# Editing a nanobody against an IS110 family transposase

The target was an IS110 family transposase from Pseudomonadota, possibly a single domain of it. Its site comprised two helical stretches and neighbouring loops, where hydrophobic side chains lay beside acidic ones.

Target sequence: MFYLGIDVCKKTLDCMLLDTSTGKAKSKSIPNTSAGFVQLLEWLAKQKAPDAHVVLEPTGVYHEPAALALSDAGLTLSLVNPAQARQFAHGLG

Starting nanobody (VHH): DVQLQESGGGLVQAGGSLRLSCAASGSTDTFILSGWWRQAPGKEREFVARIIGDGGTYLADSVKGRFTISIDSAENTLALQMNRLKPEDTAVYYCFAIDYNQYWGQGTQVTVSS

The two are predicted to dock like this:
């Protein structure tokens, strides 16, 4: 099972994809734009994680475009408090 | 100002096929990230399929092997080919597209009789 932790900033999404079966993680930074959301979905497909469970922190209004786009694309999202988001973003280490 | 319009819905016997189309107005390159959701009476919306540029297609497990999603670039339309239809596929089908905003169609009814 894959989890995708997203640290949302005004201009960027700092993403970490965690494979819970192996404990391995991969990171990618993408623009916080519609083009960036497409890049993210393409990256997930290349990582064989097209259905990753997305975890992101609500950070004012900066997360709303990403949350809407990823949800509309059919991904499952959880909006979590900062402690839970940091745990996923840092992985198991 | 993009508007999406579904077509191709209707009544079909179980085991039959339908092809849904979604046309965009107000843009010439809308279907970079797009797909389909459906909603059966009394149920929550269910993701059906999405298609993205170089990332390919992704279909829900309930329709894998039976449905195919594609884009006709010449017509600027999104299509959903639905084969071996089951009564469980009965729903209103909505297309969506994500560009700078999220766009949704009004839905087209698919009814599969047993």
């Amino acid at each position: 099972m894959f989890y995708l932790g997203i640290d949302v900033c005004k201009k960027t999404l700092d993403c970490m994809l965690l494979d819970t079966s192996t404990g391995k993680a991969k990171s990618k930074s993408i623009p916080n734009t519609s083009a960036g959301f497409v890049q993210l979905l393409e990256w997930l497909a290349k990582q064989k994680a097209p259905d990753a469970h997305v975890v992101l922190e609500p950070t004012g209004v900066y997360h709303e475009p990403a949350a809407l786009a990823l949800s509309d694309a059919g991904l499952t999202l959880s909006l979590v408090n900062p402690a839970q988001a940091r745990q996923f973003a840092h992985g198991l280490g | 100002d993009v508007q999406l319009q579904e077509s191709g819905g209707g009544l079909v016997q179980a085991g039959g096929s339908l092809r849904l189309s979604c046309a965009a107005s107000g843009s010439t390159d809308t279907f970079i990230l797009s797909g389909w959701w459906r909603q059966a009476p009394g149920k929550e919306r269910e993701f059906v399929a999405r298609i993205i540029g170089d990332g390919g297609t992704y279909l829900a497990d309930s329709v894998k092997g039976r449905f195919t999603i594609s884009i006709d670039s010449a017509e600027n339309t999104l299509a959903l080919q639905m084969n071996r239809l089951k009564p469980e596929d009965t729903a209103v089908y909505y297309c969506f597209a994500i560009d700078y905003n999220q766009y949704w169609g009004q839905g087209t009814q698919v009814t599969v009789s047993s």

Residues are numbered sequentially along each chain, not by an antibody scheme. All structures and outcomes were computational: a model's assessment of the interface, not an assay, decided each comparison. Each step began from the parent sequence, the best design up to that point.

## Step 1: D54->A, Y58->N, Y100->N

The D54->A, Y58->N, Y100->N mutant looked like a setback in the prediction. In the binder's CDR2, D54 had lacked a steady partner and Y58 had rested against target P50 and D51; in CDR3, the Y100 backbone had hydrogen-bonded to target S34. The variant could not be placed reliably, so no single edit could be blamed, and none was kept.

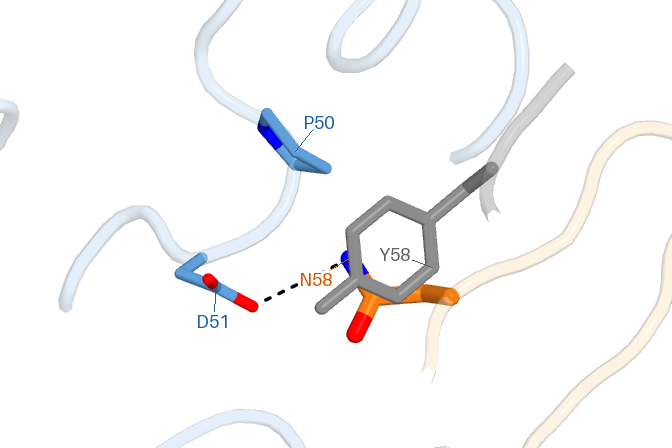
Binder Y58->N beside target P50 and D51, with the old side chain gray, the new one orange and target residues blue. Only one of the repeated predictions is pictured each time, with dashes for its possible hydrogen bonds; the description keeps to bonds found in a majority of the models.

## Step 2: F96->H, I98->F, Q102->L

Compared with the parent sequence, F96->H, I98->F and Q102->L produced much looser predicted binding. In CDR3, F96 had lain against target D72 and A73, I98 against target A69, and Q102 against target L68. Altered shape and polarity along this helix may have spoiled the fit, but no dependable pose emerged. The edits were dropped.

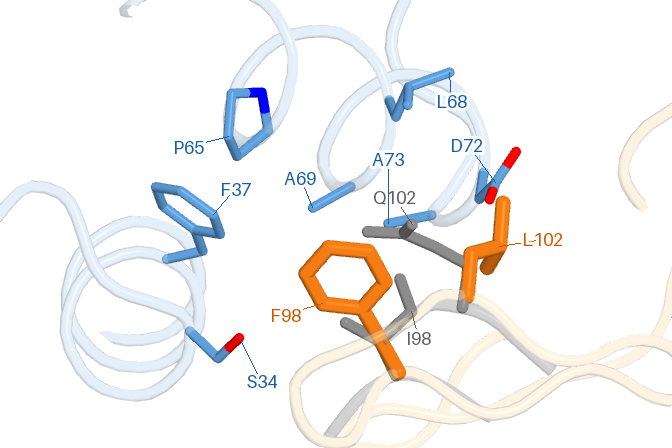
Binder I98->F and Q102->L, overlaid on the parent pose near target L68, A69 and D72.

## Step 3: L33->W, I52->F, I98->R

Together, L33->W, I52->F and I98->R seemed to make little difference to predicted binding, although the pose changed. In CDR1, L33 had touched target V38 and L41, whereas W33 met target L68 and hydrogen-bonded to E64. Binder position 52 moved from target L41 and E42 to F37, P65 and L68. Binder position 98 traded packing against target A69 for a salt bridge with E64. The new contacts apparently only balanced those lost, and the parent sequence stood.

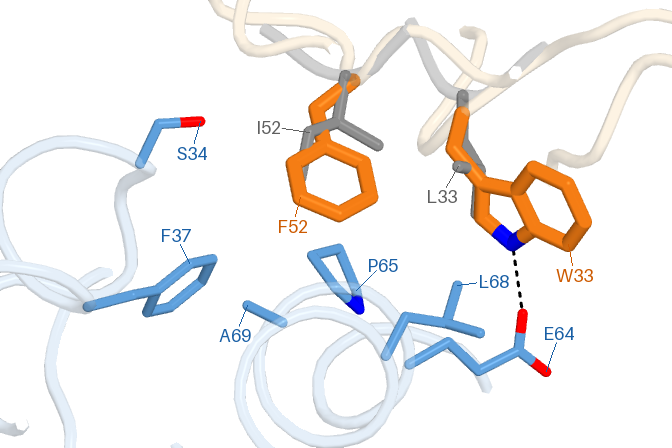
Binder I52->F and L33->W near target F37, E64, P65 and L68, with the old binder overlaid on the new pose.

## Step 4: F96->Y

In silico, F96->Y lowered affinity sharply and was discarded. It added only a hydroxyl to the ring that had contacted target D72 and A73, yet the binder's placement became uncertain. That spot probably lacked room or a partner for a polar group.

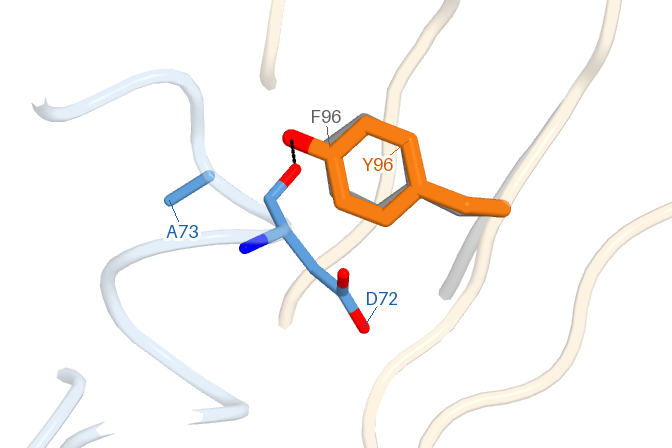
Binder F96->Y beside target D72 and A73.

## Step 5: Y58->P

The Y58->P mutant looked like a large step backward in the model. Proline removed the ring covering target P50 and D51 and may also have distorted the CDR2 backbone. No trustworthy pose remained, and tyrosine was retained.

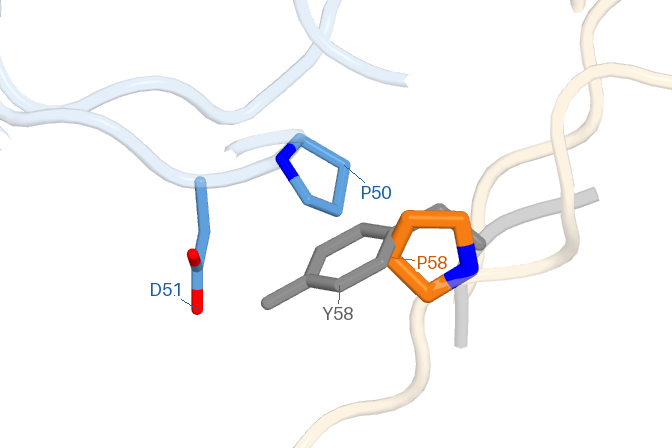
Binder Y58->P beside target P50 and D51.

## Step 6: Y58->G

Relative to the parent sequence, Y58->G gave far looser computed binding and was rejected. Glycine offered no side chain to target P50 and D51, and the complex was poorly defined. Since flexible glycine and rigid proline both fared badly, the missing aromatic ring was the likely common cause.

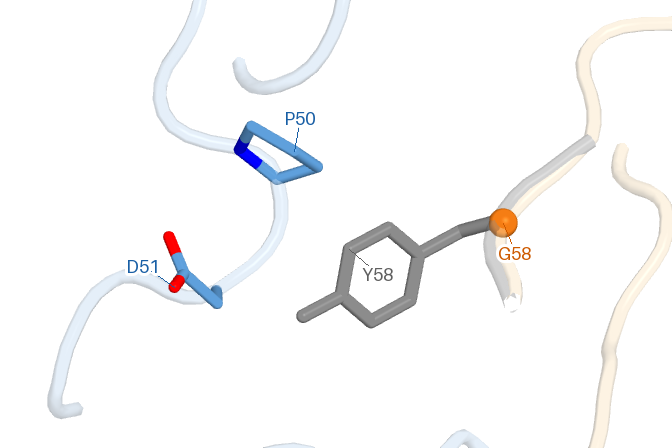
Binder Y58->G, overlaid on the parent pose near target P50 and D51.

## Step 7: D54->T

The D54->T change was predicted to help. The CDR2 aspartate had made no lasting contact, whereas threonine hydrogen-bonded to target E42. Removing a negative charge near that glutamate plausibly relieved repulsion as well. Binder L33, R50 and I52 gained packing against target A73, L41 and V38, respectively, while binder I32 lost target V38. This variant became the parent sequence.

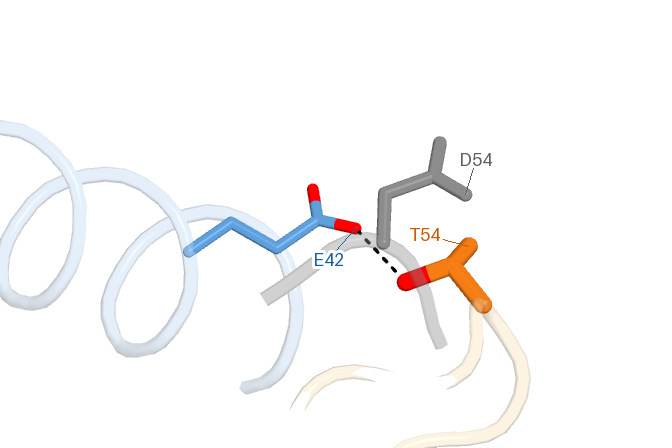
Binder D54->T beside target E42.

## Step 8: G56->I

In silico, G56->I raised affinity for the target. The CDR2 glycine had lacked a stable contact, but isoleucine reached target E42 and A45. Its branched hydrocarbon probably suited the alanine methyl group and the nonpolar stem of the glutamate. The edit was carried forward.

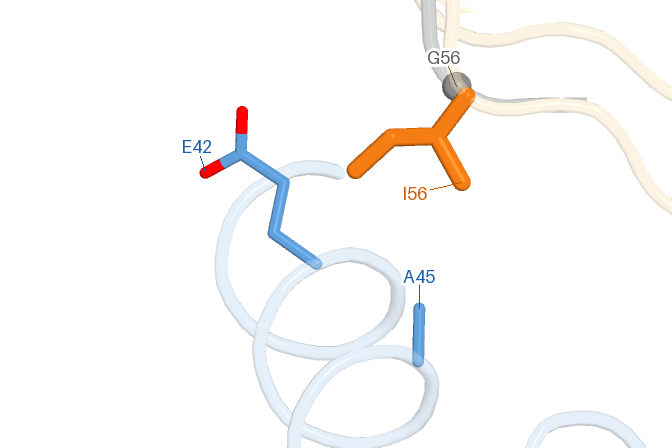
Binder G56->I beside target E42 and A45.

## Step 9: Y58->G, Y100->P, Q102->N

The Y58->G, Y100->P, Q102->N mutant looked far worse in the prediction. Binder G58 lost target P50 and D51. Binder Y100 had by now settled against target T33, F37 and P65, whereas proline only grazed S34. Binder N102 replaced packing against target L68 with hydrogen bonds to its backbone and to target D72. Binder R50 gained a salt bridge to target D51 but left L41.

The polar gains apparently could not repay the lost packing; given step 6, Y58->G alone might have explained the result. All were dropped.

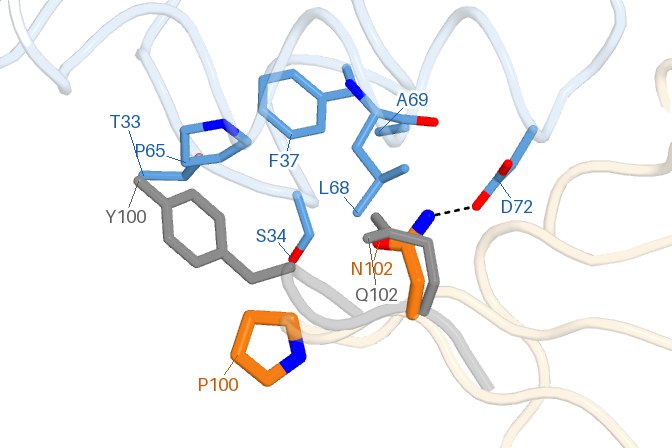
Binder Q102->N and Y100->P near target S34, F37, P65, L68 and D72.

## Step 10: F96->E

Against the parent sequence, F96->E produced much weaker modelled binding and was not kept. It replaced the ring lying against target D72 and A73 with an acid. Lost packing and repulsion from that aspartate were plausible causes, though no reliable structure confirmed them.

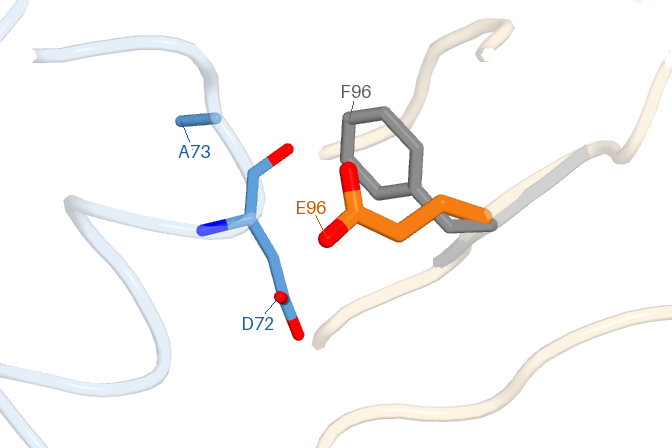
Binder F96->E, overlaid on the parent pose near target D72 and A73.

## Step 11: T30->L, Y100->E, Q102->R

The combination of T30->L, Y100->E and Q102->R seemed to help predicted binding. Position 30 in CDR1 had no steady contact before or after. Binder E100 gave up the tyrosine's contacts with target T33, F37 and P65 and merely brushed S34. Binder R102 preserved packing against target L68 and added a salt bridge to D72, which binder I98 now also touched.

Arginine, with its long stem and positive tip, was the likeliest contributor, but it was not tested alone. All three edits entered the parent sequence.

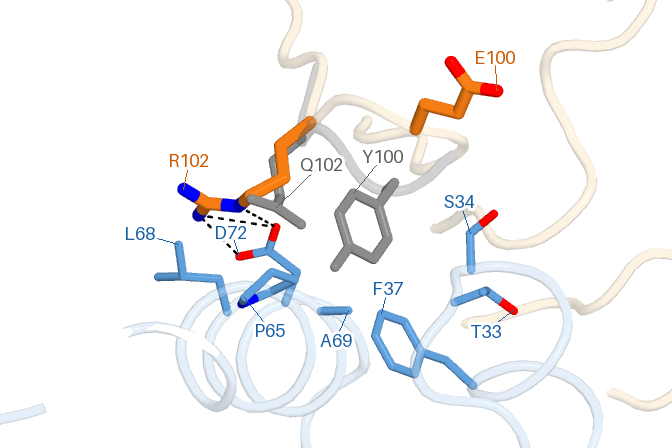
Binder Q102->R and Y100->E near target S34, F37, P65, L68 and D72.

## Step 12: L33->Y, Y58->E, I98->M

In silico, L33->Y, Y58->E and I98->M greatly reduced affinity. Binder L33 had contacted target L41, Y58 target P50 and D51, and I98 target A69 and D72. Crowding by the new tyrosine or an acid beside target D51 could have contributed, but the variant's position was too uncertain to tell. It was set aside.

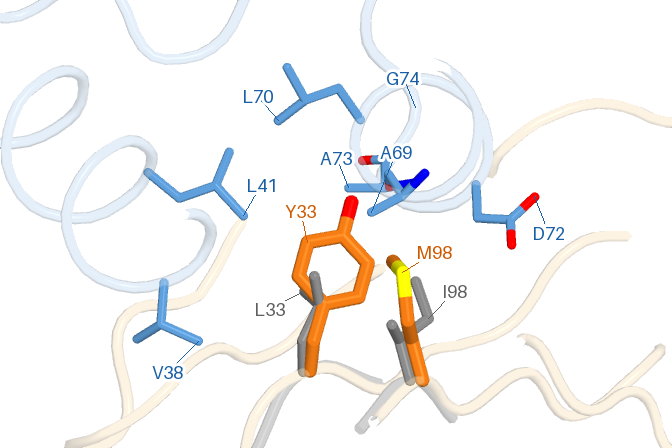
Binder L33->Y and I98->M, overlaid on the parent pose near target L41, A69 and D72.

## Step 13: Y58->T, I98->L, R102->T

The Y58->T, I98->L, R102->T mutant looked like a step backward in the model. Binder T58 lost target D51 and scarcely reached P50, while binder L98 kept target A69 but lost D72. Binder T102 touched and hydrogen-bonded to target D72, without the salt bridge or the contact with target L68. These losses may have added up, and the parent sequence stayed.

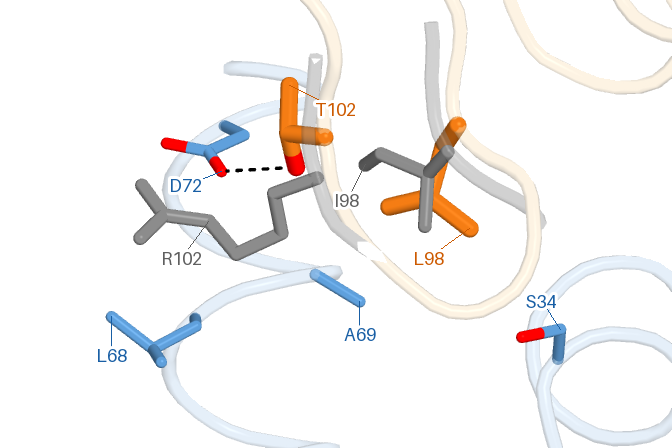
Binder I98->L and R102->T near target L68, A69 and D72.

## Step 14: G53->R

Compared with the parent sequence, G53->R gave roughly equivalent predicted binding and was not adopted. Neither residue at this CDR2 position engaged the target consistently, suggesting that positive charge without a partner offered little.

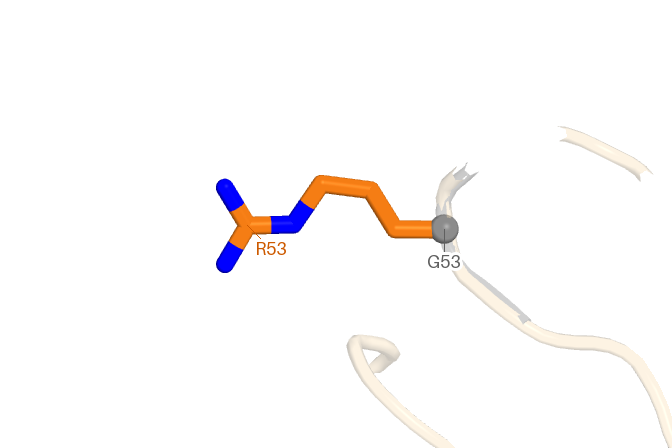
Binder G53->R, with no target residue near enough to draw.

## Step 15: I52->K, Y58->M, R102->N

The I52->K, Y58->M and R102->N changes were predicted to hurt severely. They introduced a charge where binder I52 had met target V38, L41 and E42, removed the ring against target P50 and D51, and took away the arginine paired with target D72. Without a credible pose, these possible causes could not be separated. None was kept.

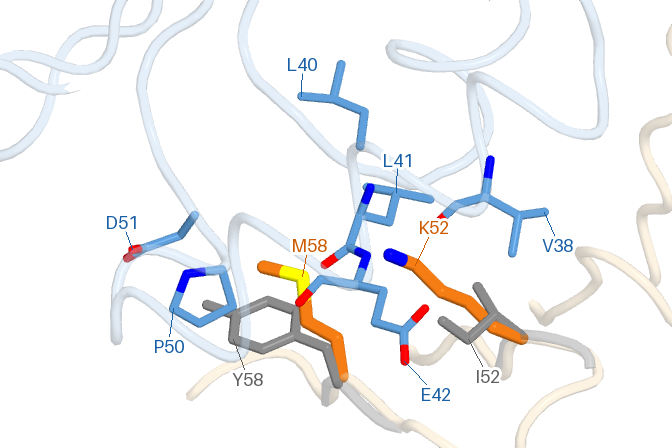
Binder I52->K and Y58->M, overlaid on the parent pose near target V38, L41, E42, P50 and D51.

## Step 16: I98->V

In silico, I98->V left affinity about the same. Valine preserved the contacts with target A69 and D72, suggesting that a smaller beta-branched side chain sufficed. The parent sequence retained isoleucine.

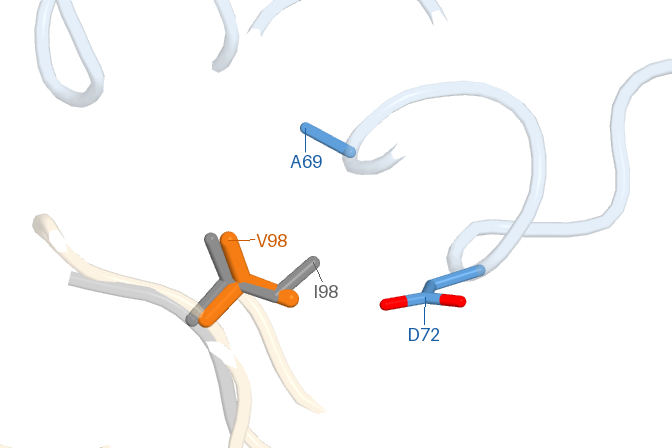
Binder I98->V beside target A69 and D72.

## Step 17: R50->M

The R50->M mutant looked like a major predicted loss and was rejected. The CDR2 arginine had lain against target L41 and A73 while hydrogen-bonding to the backbone of target P50 and A73. Methionine's side chain could not donate those bonds, which may explain why no well-defined complex emerged.

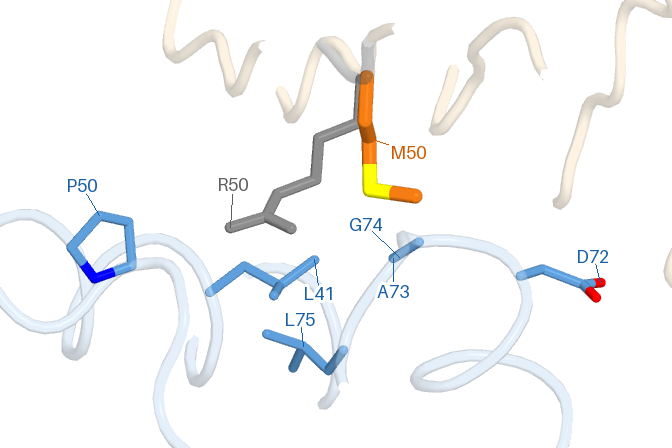
Binder R50->M, overlaid on the parent pose near target L41, P50 and A73.

## The resulting design and its interface

The best design came from step 11 and carried T30->L, D54->T, G56->I, Y100->E and Q102->R. Its predicted binding was far better than that of the starting nanobody, and its interface was modelled with confidence.

Final sequence: DVQLQESGGGLVQAGGSLRLSCAASGSTDLFILSGWWRQAPGKEREFVARIIGTGITYLADSVKGRFTISIDSAENTLALQMNRLKPEDTAVYYCFAIDENRYWGQGTQVTVSS

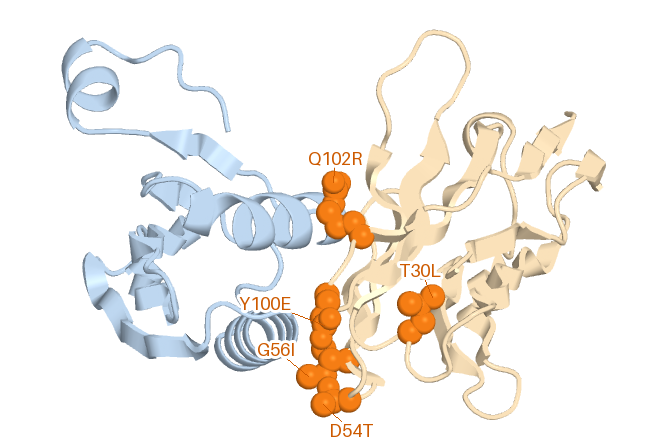
The final complex, with the target pale blue, the binder pale orange and side chains differing from the start as orange spheres.

Around target D72 and A73, the predictions favored aromatic packing: binder F96, accompanied by framework W37, F47 and W104, which were never edited. Nearby, they accepted isoleucine or valine at binder position 98 and appeared to favor R102 pairing with target D72, although that evidence came from combined edits.

Across the rest of the site, they favored binder R50 bonding to the target backbone and Y58 covering target P50 and D51. Aliphatic binder residues L33, I52 and I56 lined the helix bearing target V38, L41 and E42. Neutral threonine was preferred to aspartate at binder position 54, though its hydrogen bond did not persist in the final model.

The predictions argued against polar or charged replacements for binder F96, removing the ring of Y58, and giving up the hydrogen bonds of R50. They favored preserving this core while adding side chains that reached a specific partner at its edge.